How does a protein get a grip on a surface crowded with negative charge? The site here, on an archaeal ribosomal subunit interface protein, is mostly helical and rich in aspartate and glutamate, with a few hydrophobic and basic side chains among them. Burying a carboxylate costs it its water, so a binder has to cover the greasy parts without stranding the charged ones.

The target sequence: MNDKIQLVDIAQMGDEMDTELIKDEIQKRFDKIQSINDSSKAKIYFKKHHDNPQGSPKYEVRVSVETPHKTFMSEKTDFSVIDAVTNAMDSAEKETRKYFDKRKAERINDARLSV

The starting design, a 94-residue minibinder: SPKLSKKEVSIVMKALFRGLKKAFKKGKVKEAKKLVKAFKAFVKYIPHSMLKVIIRVVKIHQKKVKRQAPKSMRKAIDKVYNQMMEALEKEEAQ

Predicted complex (target, then binder):
């Protein structure tokens, strides 16, 4: 796993088949975030909820994307851990992109204003 | 050609790994060979995006089974798992 990605409690999500799939999905999506800002780091937190012992567990995934400028946070819960990861990472990416796109537009506009 | 979902593939792979571990722990090489034959037929239904991850997991499971099975099974384990990896690598190359 990339040294810019920290996974907390991933072993609770299942066996190696489960955790290797989760890691692969995270790496692919982190590459997209890193393309927005190459100083980005991620911490991903996993929690398994047993609130209904007669039903399937729910999986909570919290994503923290840290940049020198701002930290972007997302949390999603789903019966599918892959869907929770996907949705949380996509939400964090969307917020990261929104911030840096706005920042880039402001720098371009400021440079064009000479007087 | 229809491909299975990531969830469907994961269910099948977990069942396969469970069966292989049980077979080798009991020294049942014939059972393990039947499971590999079924796996070879299954490979074409695995999405290409999963093939590298599955190869990695197969290697991890091979090491785990070798630690847990009788030492006399180690050559048979390597042969079976190499056949699985070869089938995955052939599919990935397409």
């Amino acid at each position: 796993m990339n040294d810019k990605i920290q996974l907390v409690d991933i072993a609770q999500m299942g066996d190696e088949m489960d955790t290797e799939l989760i890691k692969d999905e995270i790496q692919k999506r982190f590459d997209k975030i890193q393309s927005i800002n190459d100083s980005s780091k991620a911490k991903i937190y996993f929690k398994k909820h047993h609130d209904n012992p007669q039903g399937s567990p729910k999986y909570e995934v919290r994503v923290s994307v840290e940049t020198p400028h701002k930290t972007f946070m997302s949390e999603k819960t789903d019966f599918s851990v892959i869907d929770a990861v996907t949705n949380a990472m996509d939400s964090a990416e969307k917020e990261t992109r929104k911030y840096f796109d706005k920042r880039k537009a402001e720098r371009i506009n400021d440079a064009r204003l000479s007087v | 050609s229809p491909k299975l979902s990531k969830k469907e593939v994961s269910i099948v792979m977990k069942a396969l790994f469970r069966g292989l571990k049980k077979a080798f722990k009991k020294g049942k090489v014939k059972e393990a060979k039947k499971l590999v034959k079924a796996f070879k037929a299954f490979v074409k239904y695995i999405p290409h995006s999963m093939l590298k991850v599955i190869i990695r997991v197969v290697k991890i499971h091979q090491k785990k089974v070798k630690r847990q099975a009788p030492k006399s099974m180690r050559k048979a384990i390597d042969k079976v798992y190499n056949q699985m990896m070869e089938a995955l690598e052939k599919e990935e190359a397409q």

Every structure and outcome here comes from computation, and none has been measured.

The binder presents helices 1 and 3. Its Met13, Lys14, Met50, Val53 and Val57 lie against target Met17 or Leu21, while its Lys6, Lys14, Arg56 and Lys64 pair with target Glu25, Asp18, Glu20 and Glu16, respectively. Each design is compared with the baseline, the best design so far.

Does Val57Ala retain, exceed or fall short of the starting design's binding?

Result: It is predicted to retain it. The smaller side chain on helix 3 loses target Glu20 but still reaches Glu16 and Met17. New packing by binder Lys14, Phe17 and Ile54 may compensate. The baseline stays.

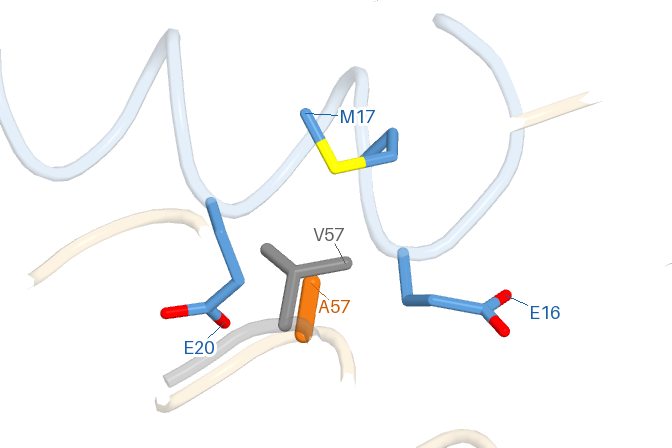
Val57Ala beside target Glu16, Met17 and Glu20, with the old side chain gray, the new one orange and target residues blue. Dashes in these pictures mark polar contacts in a single prediction; the text counts only contacts that most of the models share.

Is Val53Leu positive, negative or null for affinity?

Result: Null, the prediction suggests. On helix 3, leucine meets the same target residues as valine: Glu20, Leu21 and Asp24. The extra carbon finds no new partner, and valine is kept.

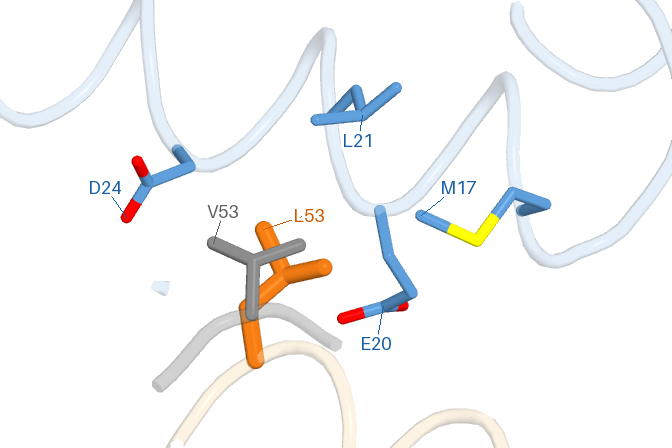
Val53Leu with target Met17, Glu20, Leu21 and Asp24.

What's the verdict on Ser10Thr + His61Phe?

Result: Favourable, with better predicted binding. Both original residues only graze the target. Now Thr10 on helix 1 packs against target Leu21, and Phe61 on helix 3 against target Glu16. Added nonpolar surface plausibly helps, though the credit cannot be divided. This becomes the baseline.

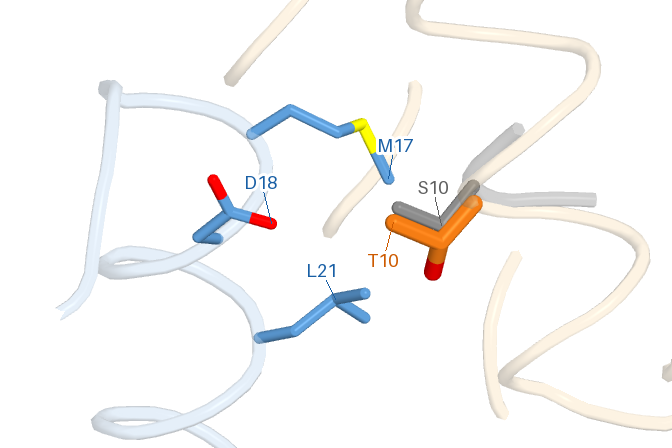
Ser10Thr with target Met17, Asp18 and Leu21.

Would Val53Ile + Gln62Ile make a stronger or a weaker candidate?

Result: Weaker, by the model's estimate. Ile53 keeps valine's target partners, and position 62, also on helix 3, has no lasting contact either way. Binder Phe61 comes off target Glu16, but neither substitution's own contacts explain the decline. Both are dropped.

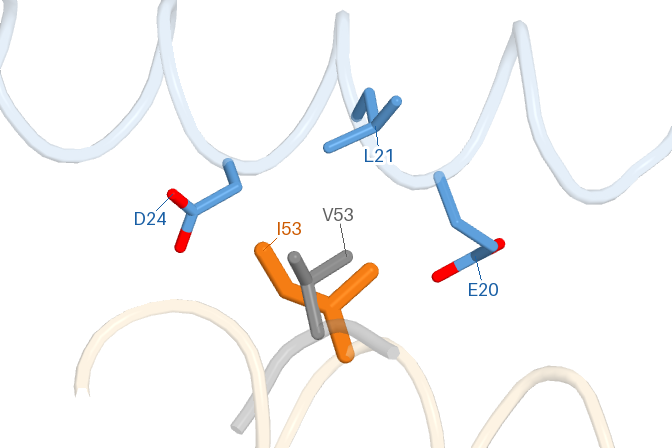
Val53Ile with target Glu20, Leu21 and Asp24.

Suppose Val57Ala is introduced into the current baseline. What happens to binding?

Result: It is predicted to weaken sharply. Valine packs on target Met17 and Glu20, whereas alanine hardly reaches Met17, and binder Met50 leaves target Leu21. The compensating contacts seen earlier do not appear, so tolerance for alanine seems to depend on the surrounding sequence. Valine stays.

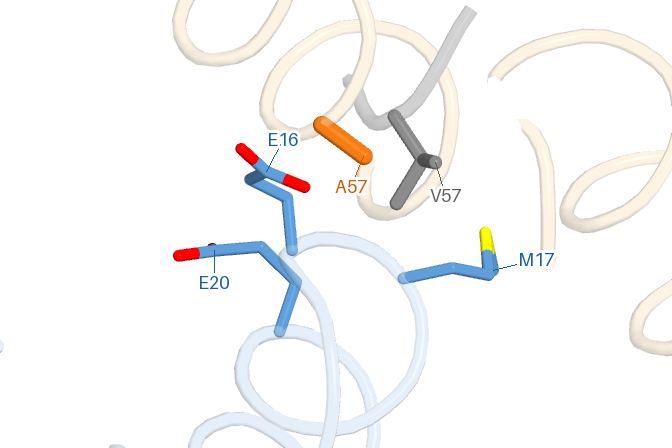
Val57Ala with target Glu16, Met17 and Glu20.

Does binding go down after Met13Arg + Lys14Tyr + Val57Ile?

Result: Yes, predicted binding falls a long way. On helix 1, Arg13 takes over the salt bridge to target Asp18 and Tyr14 hydrogen-bonds to it, but both positions abandon target Met17. Ile57 keeps valine's partners while the pose shifts. Trading hydrophobic cover for polar contacts may be the cost, and the baseline stands.

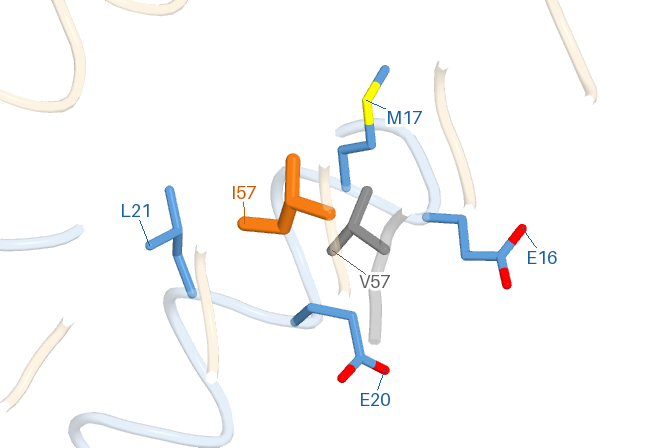
Val57Ile with target Glu16, Met17, Glu20 and Leu21.

Does Ser49Arg + Val53Leu + Ile54Arg match, beat or trail the baseline?

Result: It trails far behind in the prediction, with no reliable binding arrangement. All three sit on helix 3. Leu53 was tolerated earlier, which casts suspicion on the arginines: one replaces an isoleucine resting on target Met17, and the other lands near the like charge of target Lys28. None is kept.

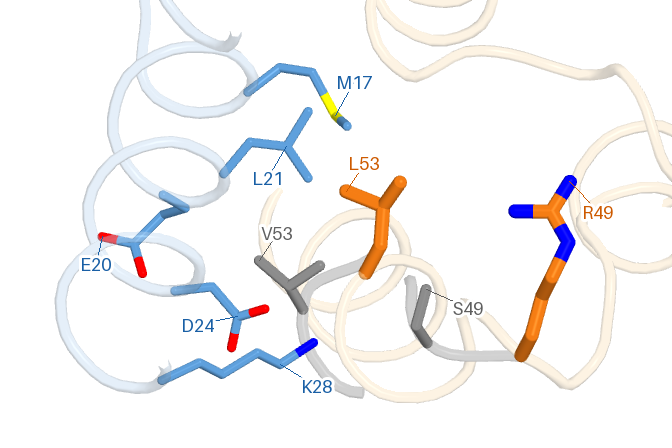
Val53Leu and Ser49Arg, laid onto the earlier pose, with target Met17, Glu20, Leu21, Asp24 and Lys28.

How does Val57Ala + Lys64Asn rate for affinity?

Result: Strongly negative, most likely, and the model cannot place the binder with confidence. Ala57 already fares badly in this baseline. Asparagine also removes the helix 3 charge that pairs with target Glu16, though its share of the loss is unknown. The pair is discarded.

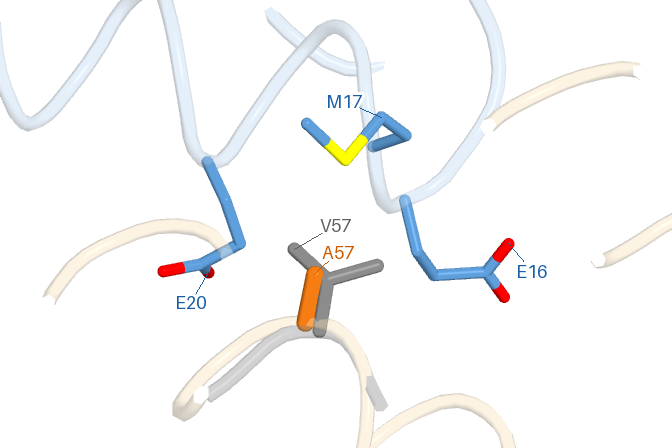
Val57Ala with target Glu16, Met17 and Glu20.

What is the call on Lys6Gln + Lys44Pro + Pro70Ser?

Result: Favourable, as computed binding improves. On helix 1, Gln6 gives up a salt bridge to target Glu25, but escapes the like charge of target Lys28 and packs on target Leu21. Positions 44, in helix 2, and 70, in a loop, have no steady target contact, yet could act through the fold. All three carry forward.

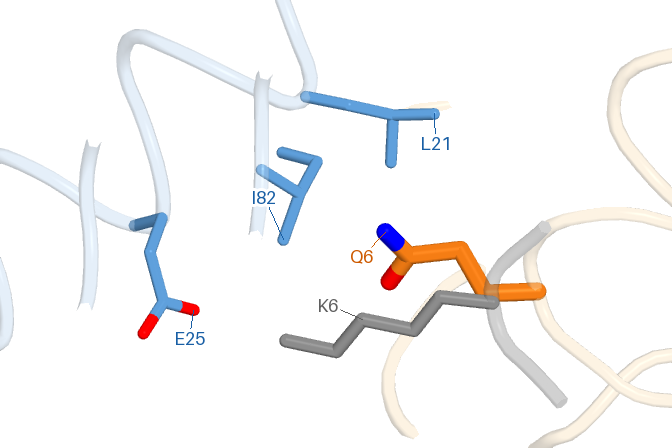
Lys6Gln with target Leu21, Glu25 and Ile82.

Is the Thr10Glu design a stronger or a weaker candidate?

Result: Much weaker, the prediction says. Glutamate reaches target Met17 as well as Leu21, but brings a negative charge close to target Asp18. Repulsion probably outweighs the added packing, and binder Lys14, Met50 and Val57 each lose a contact. Threonine remains.

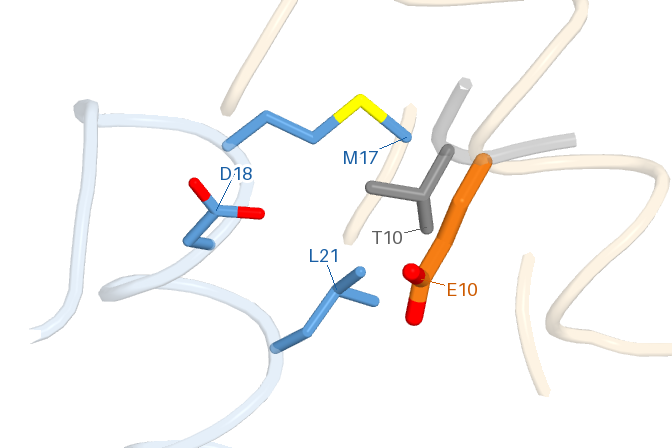
Thr10Glu with target Met17, Asp18 and Leu21.

If Lys14Phe is introduced, what becomes of binding?

Result: It is expected to improve. Lysine's salt bridge to target Asp18 and its contact with target Met17 go, but the ring packs across target Asp18, Leu21 and Ile22. The pose shifts, and binder Gln6 now hydrogen-bonds to target Asp24 and Glu25. Covering this hydrophobic patch appears to be worth more than the ion pair. This is the new baseline.

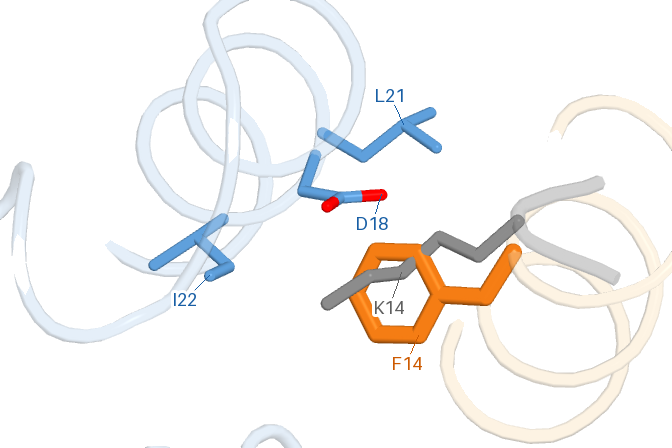
Lys14Phe, with the old binder laid onto the new pose, beside target Asp18, Leu21 and Ile22.

Will Phe61Asn bring binding down?

Result: Yes, in the model it goes down. In the shifted pose, Phe61 rests on target Met17. Asparagine touches it too, but a small amide is probably a poorer partner for methionine than an aromatic ring. Binder Lys21 also loses its salt bridge to target Asp15. Phenylalanine stays.

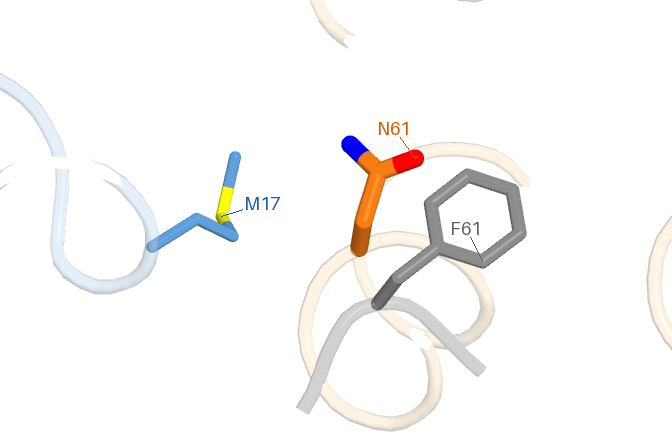
Phe61Asn with target Met17.

Does Thr10Gln + Ile11Leu + Ile60Arg hold, surpass or fall below the baseline's binding?

Result: It is predicted to fall far below, without a dependable pose. In the baseline, Thr10 and Ile11 on helix 1 both meet target Ile82, and Ile60 on helix 3 spans target Glu16, Met17 and Glu20. Reshaping three packed positions may spoil the fit, but no single culprit can be named. All are set aside.

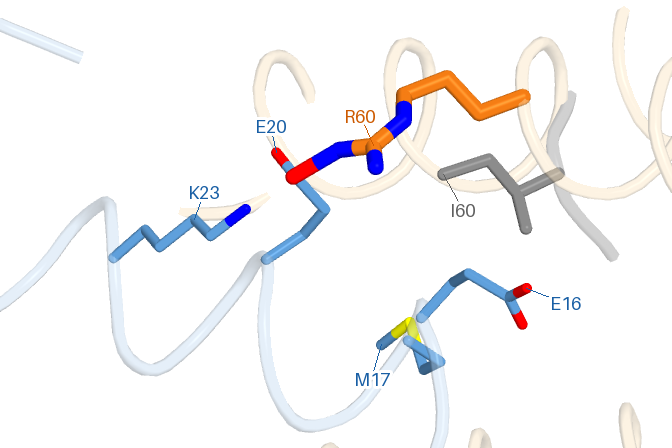
Ile60Arg with target Glu16, Met17, Glu20 and Lys23.

Is Phe14Ile a plus, a minus or a null for affinity?

Result: A minus, most likely, on the computed comparison. Isoleucine keeps target Asp18 but no longer reaches Leu21 or Ile22. Hydrophobicity alone seems insufficient here without the ring's reach, and Phe14 is retained.

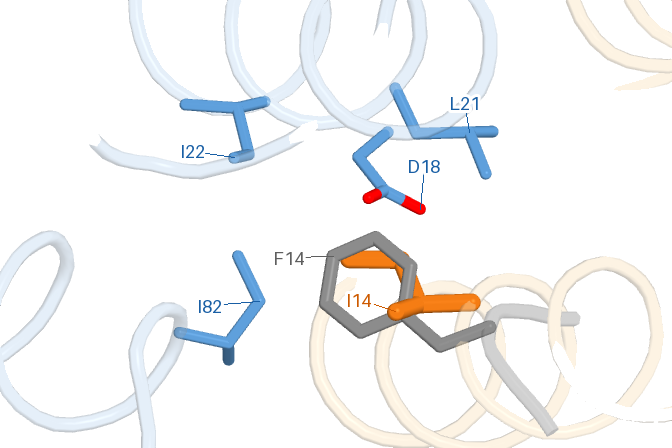
Phe14Ile with target Asp18, Leu21, Ile22 and Ile82.

What's the verdict on Phe17Trp + Ile60Glu?

Result: Very unfavourable, with far weaker predicted binding. On helix 1, Trp17 still packs against the target's Met17. Glu60, however, loses nearly all of isoleucine's packing. An acid beside target Glu16 and Glu20 is the likelier problem, although tryptophan is not tested alone. Neither is adopted.

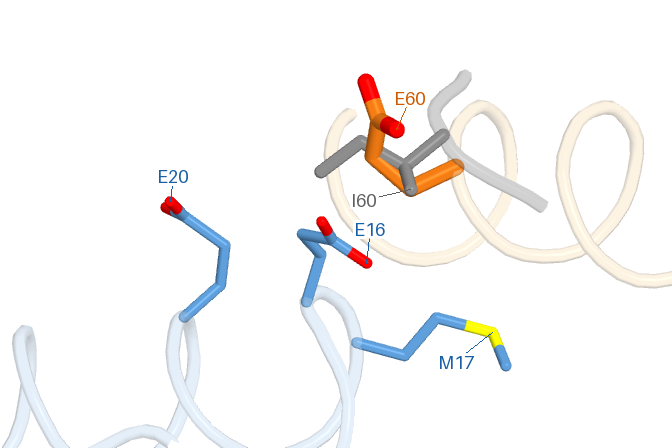
Ile60Glu with target Glu16, Met17 and Glu20.

Would Gln6Arg + Met50Asn + Arg56Lys yield a stronger or a weaker candidate?

Result: Stronger, it seems from the prediction. Arg6 swaps glutamine's hydrogen bonds for a salt bridge to target Glu25 and lies along target Lys28, despite the like charge of target Arg29 nearby. On helix 3, Asn50 gives up only marginal contacts and Lys56 preserves the bridge to target Glu20. Binder Phe14 also reaches target Val81. The three share the credit and form the new baseline.

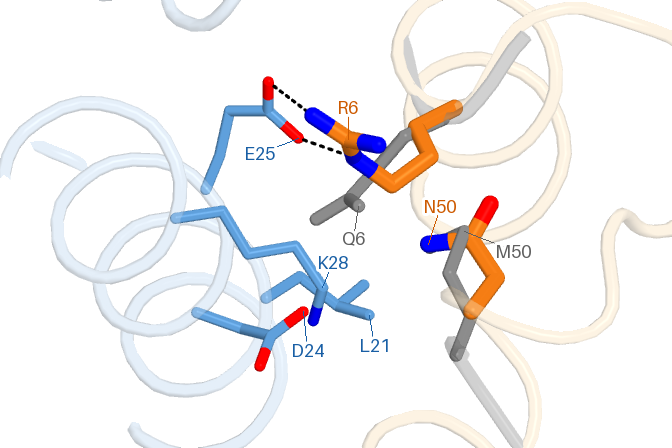
Gln6Arg and Met50Asn with target Leu21, Asp24, Glu25 and Lys28.

Suppose the binder takes on Thr10Met + Phe17Met + Arg18Glu. How does binding respond?

Result: It is expected to weaken greatly. Along helix 1, Met10 keeps target Leu21 and Ile82, but the binder's new Met17 scarcely brushes the target's Met17. Reversing the charge at binder position 18 also removes a salt bridge to target Asp18. Either loss could matter, and the baseline holds.

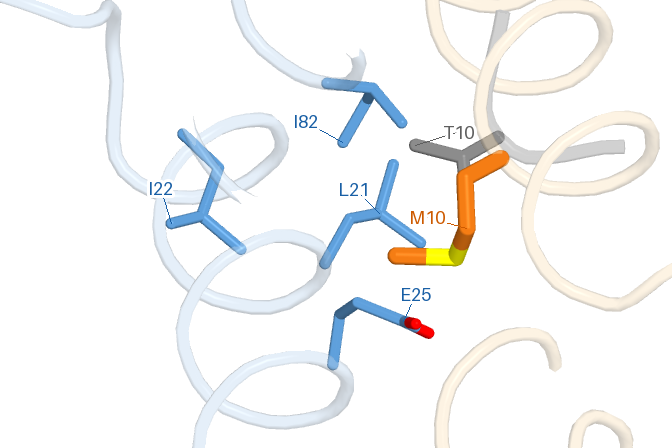
Thr10Met with target Leu21, Ile22, Glu25 and Ile82.

Does binding drop with Phe17Tyr + Lys21Leu + Arg-for-lysine substitution Lys56Arg?

Result: Yes, steeply in the prediction, and the binder adopts a different pose. On helix 1, Tyr17 and Leu21 both lose hold of the target, giving up its Met17 and the salt bridge to its Asp15. Binder Arg56 leaves target Glu20 for target Leu21. Since arginine served there earlier, the helix 1 pair seems more suspect. None is kept.

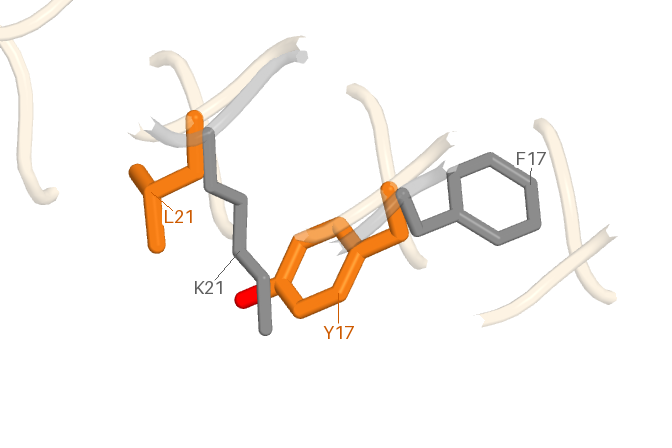
Lys21Leu and Phe17Tyr, with the old binder laid onto the new pose and no target residue close enough to draw.

The best design overall is the baseline formed by Gln6Arg + Met50Asn + Arg56Lys. It has a confidently modelled interface and far better predicted binding than the start. Relative to that start, it carries Lys6Arg + Ser10Thr + Lys14Phe + Lys44Pro + Met50Asn + Arg56Lys + His61Phe + Pro70Ser.

Its sequence: SPKLSRKEVTIVMFALFRGLKKAFKKGKVKEAKKLVKAFKAFVPYIPHSNLKVIIKVVKIFQKKVKRQASKSMRKAIDKVYNQMMEALEKEEAQ

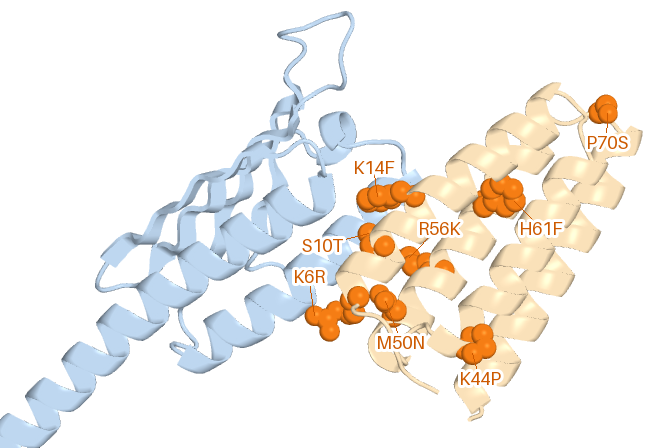
The final complex, with the target pale blue, the binder pale orange and side chains that differ from the start as orange spheres.

The predictions favor a hydrophobic centre bordered by positive charges. On binder helix 1, that means a large aromatic ring at 14 to reach target Leu21, Ile22 and Val81, with compact, uncharged Thr10 and nonpolar Ile11 against target Ile82. Binder Phe17, Val57, Ile60 and Phe61 surround target Met17, and Val53 covers target Leu21. Around them, binder Arg6, Lys7, Arg18, Lys21, Lys56 and Lys64 pair with target Glu25, Asp83, Asp18, Asp15, Glu20 and Glu16, respectively, though none of these bridges is tested alone in the final design.

The predictions disfavor an acid at binder position 10 and, less certainly, at 18 or 60. They also disfavor smaller side chains at 14 and 61, and at 57 once Thr10 and Phe61 are present. Acidic as this target is, the designs that put arginine in place of hydrophobic packing residues all fare badly, so positive charge looks best placed at the rim.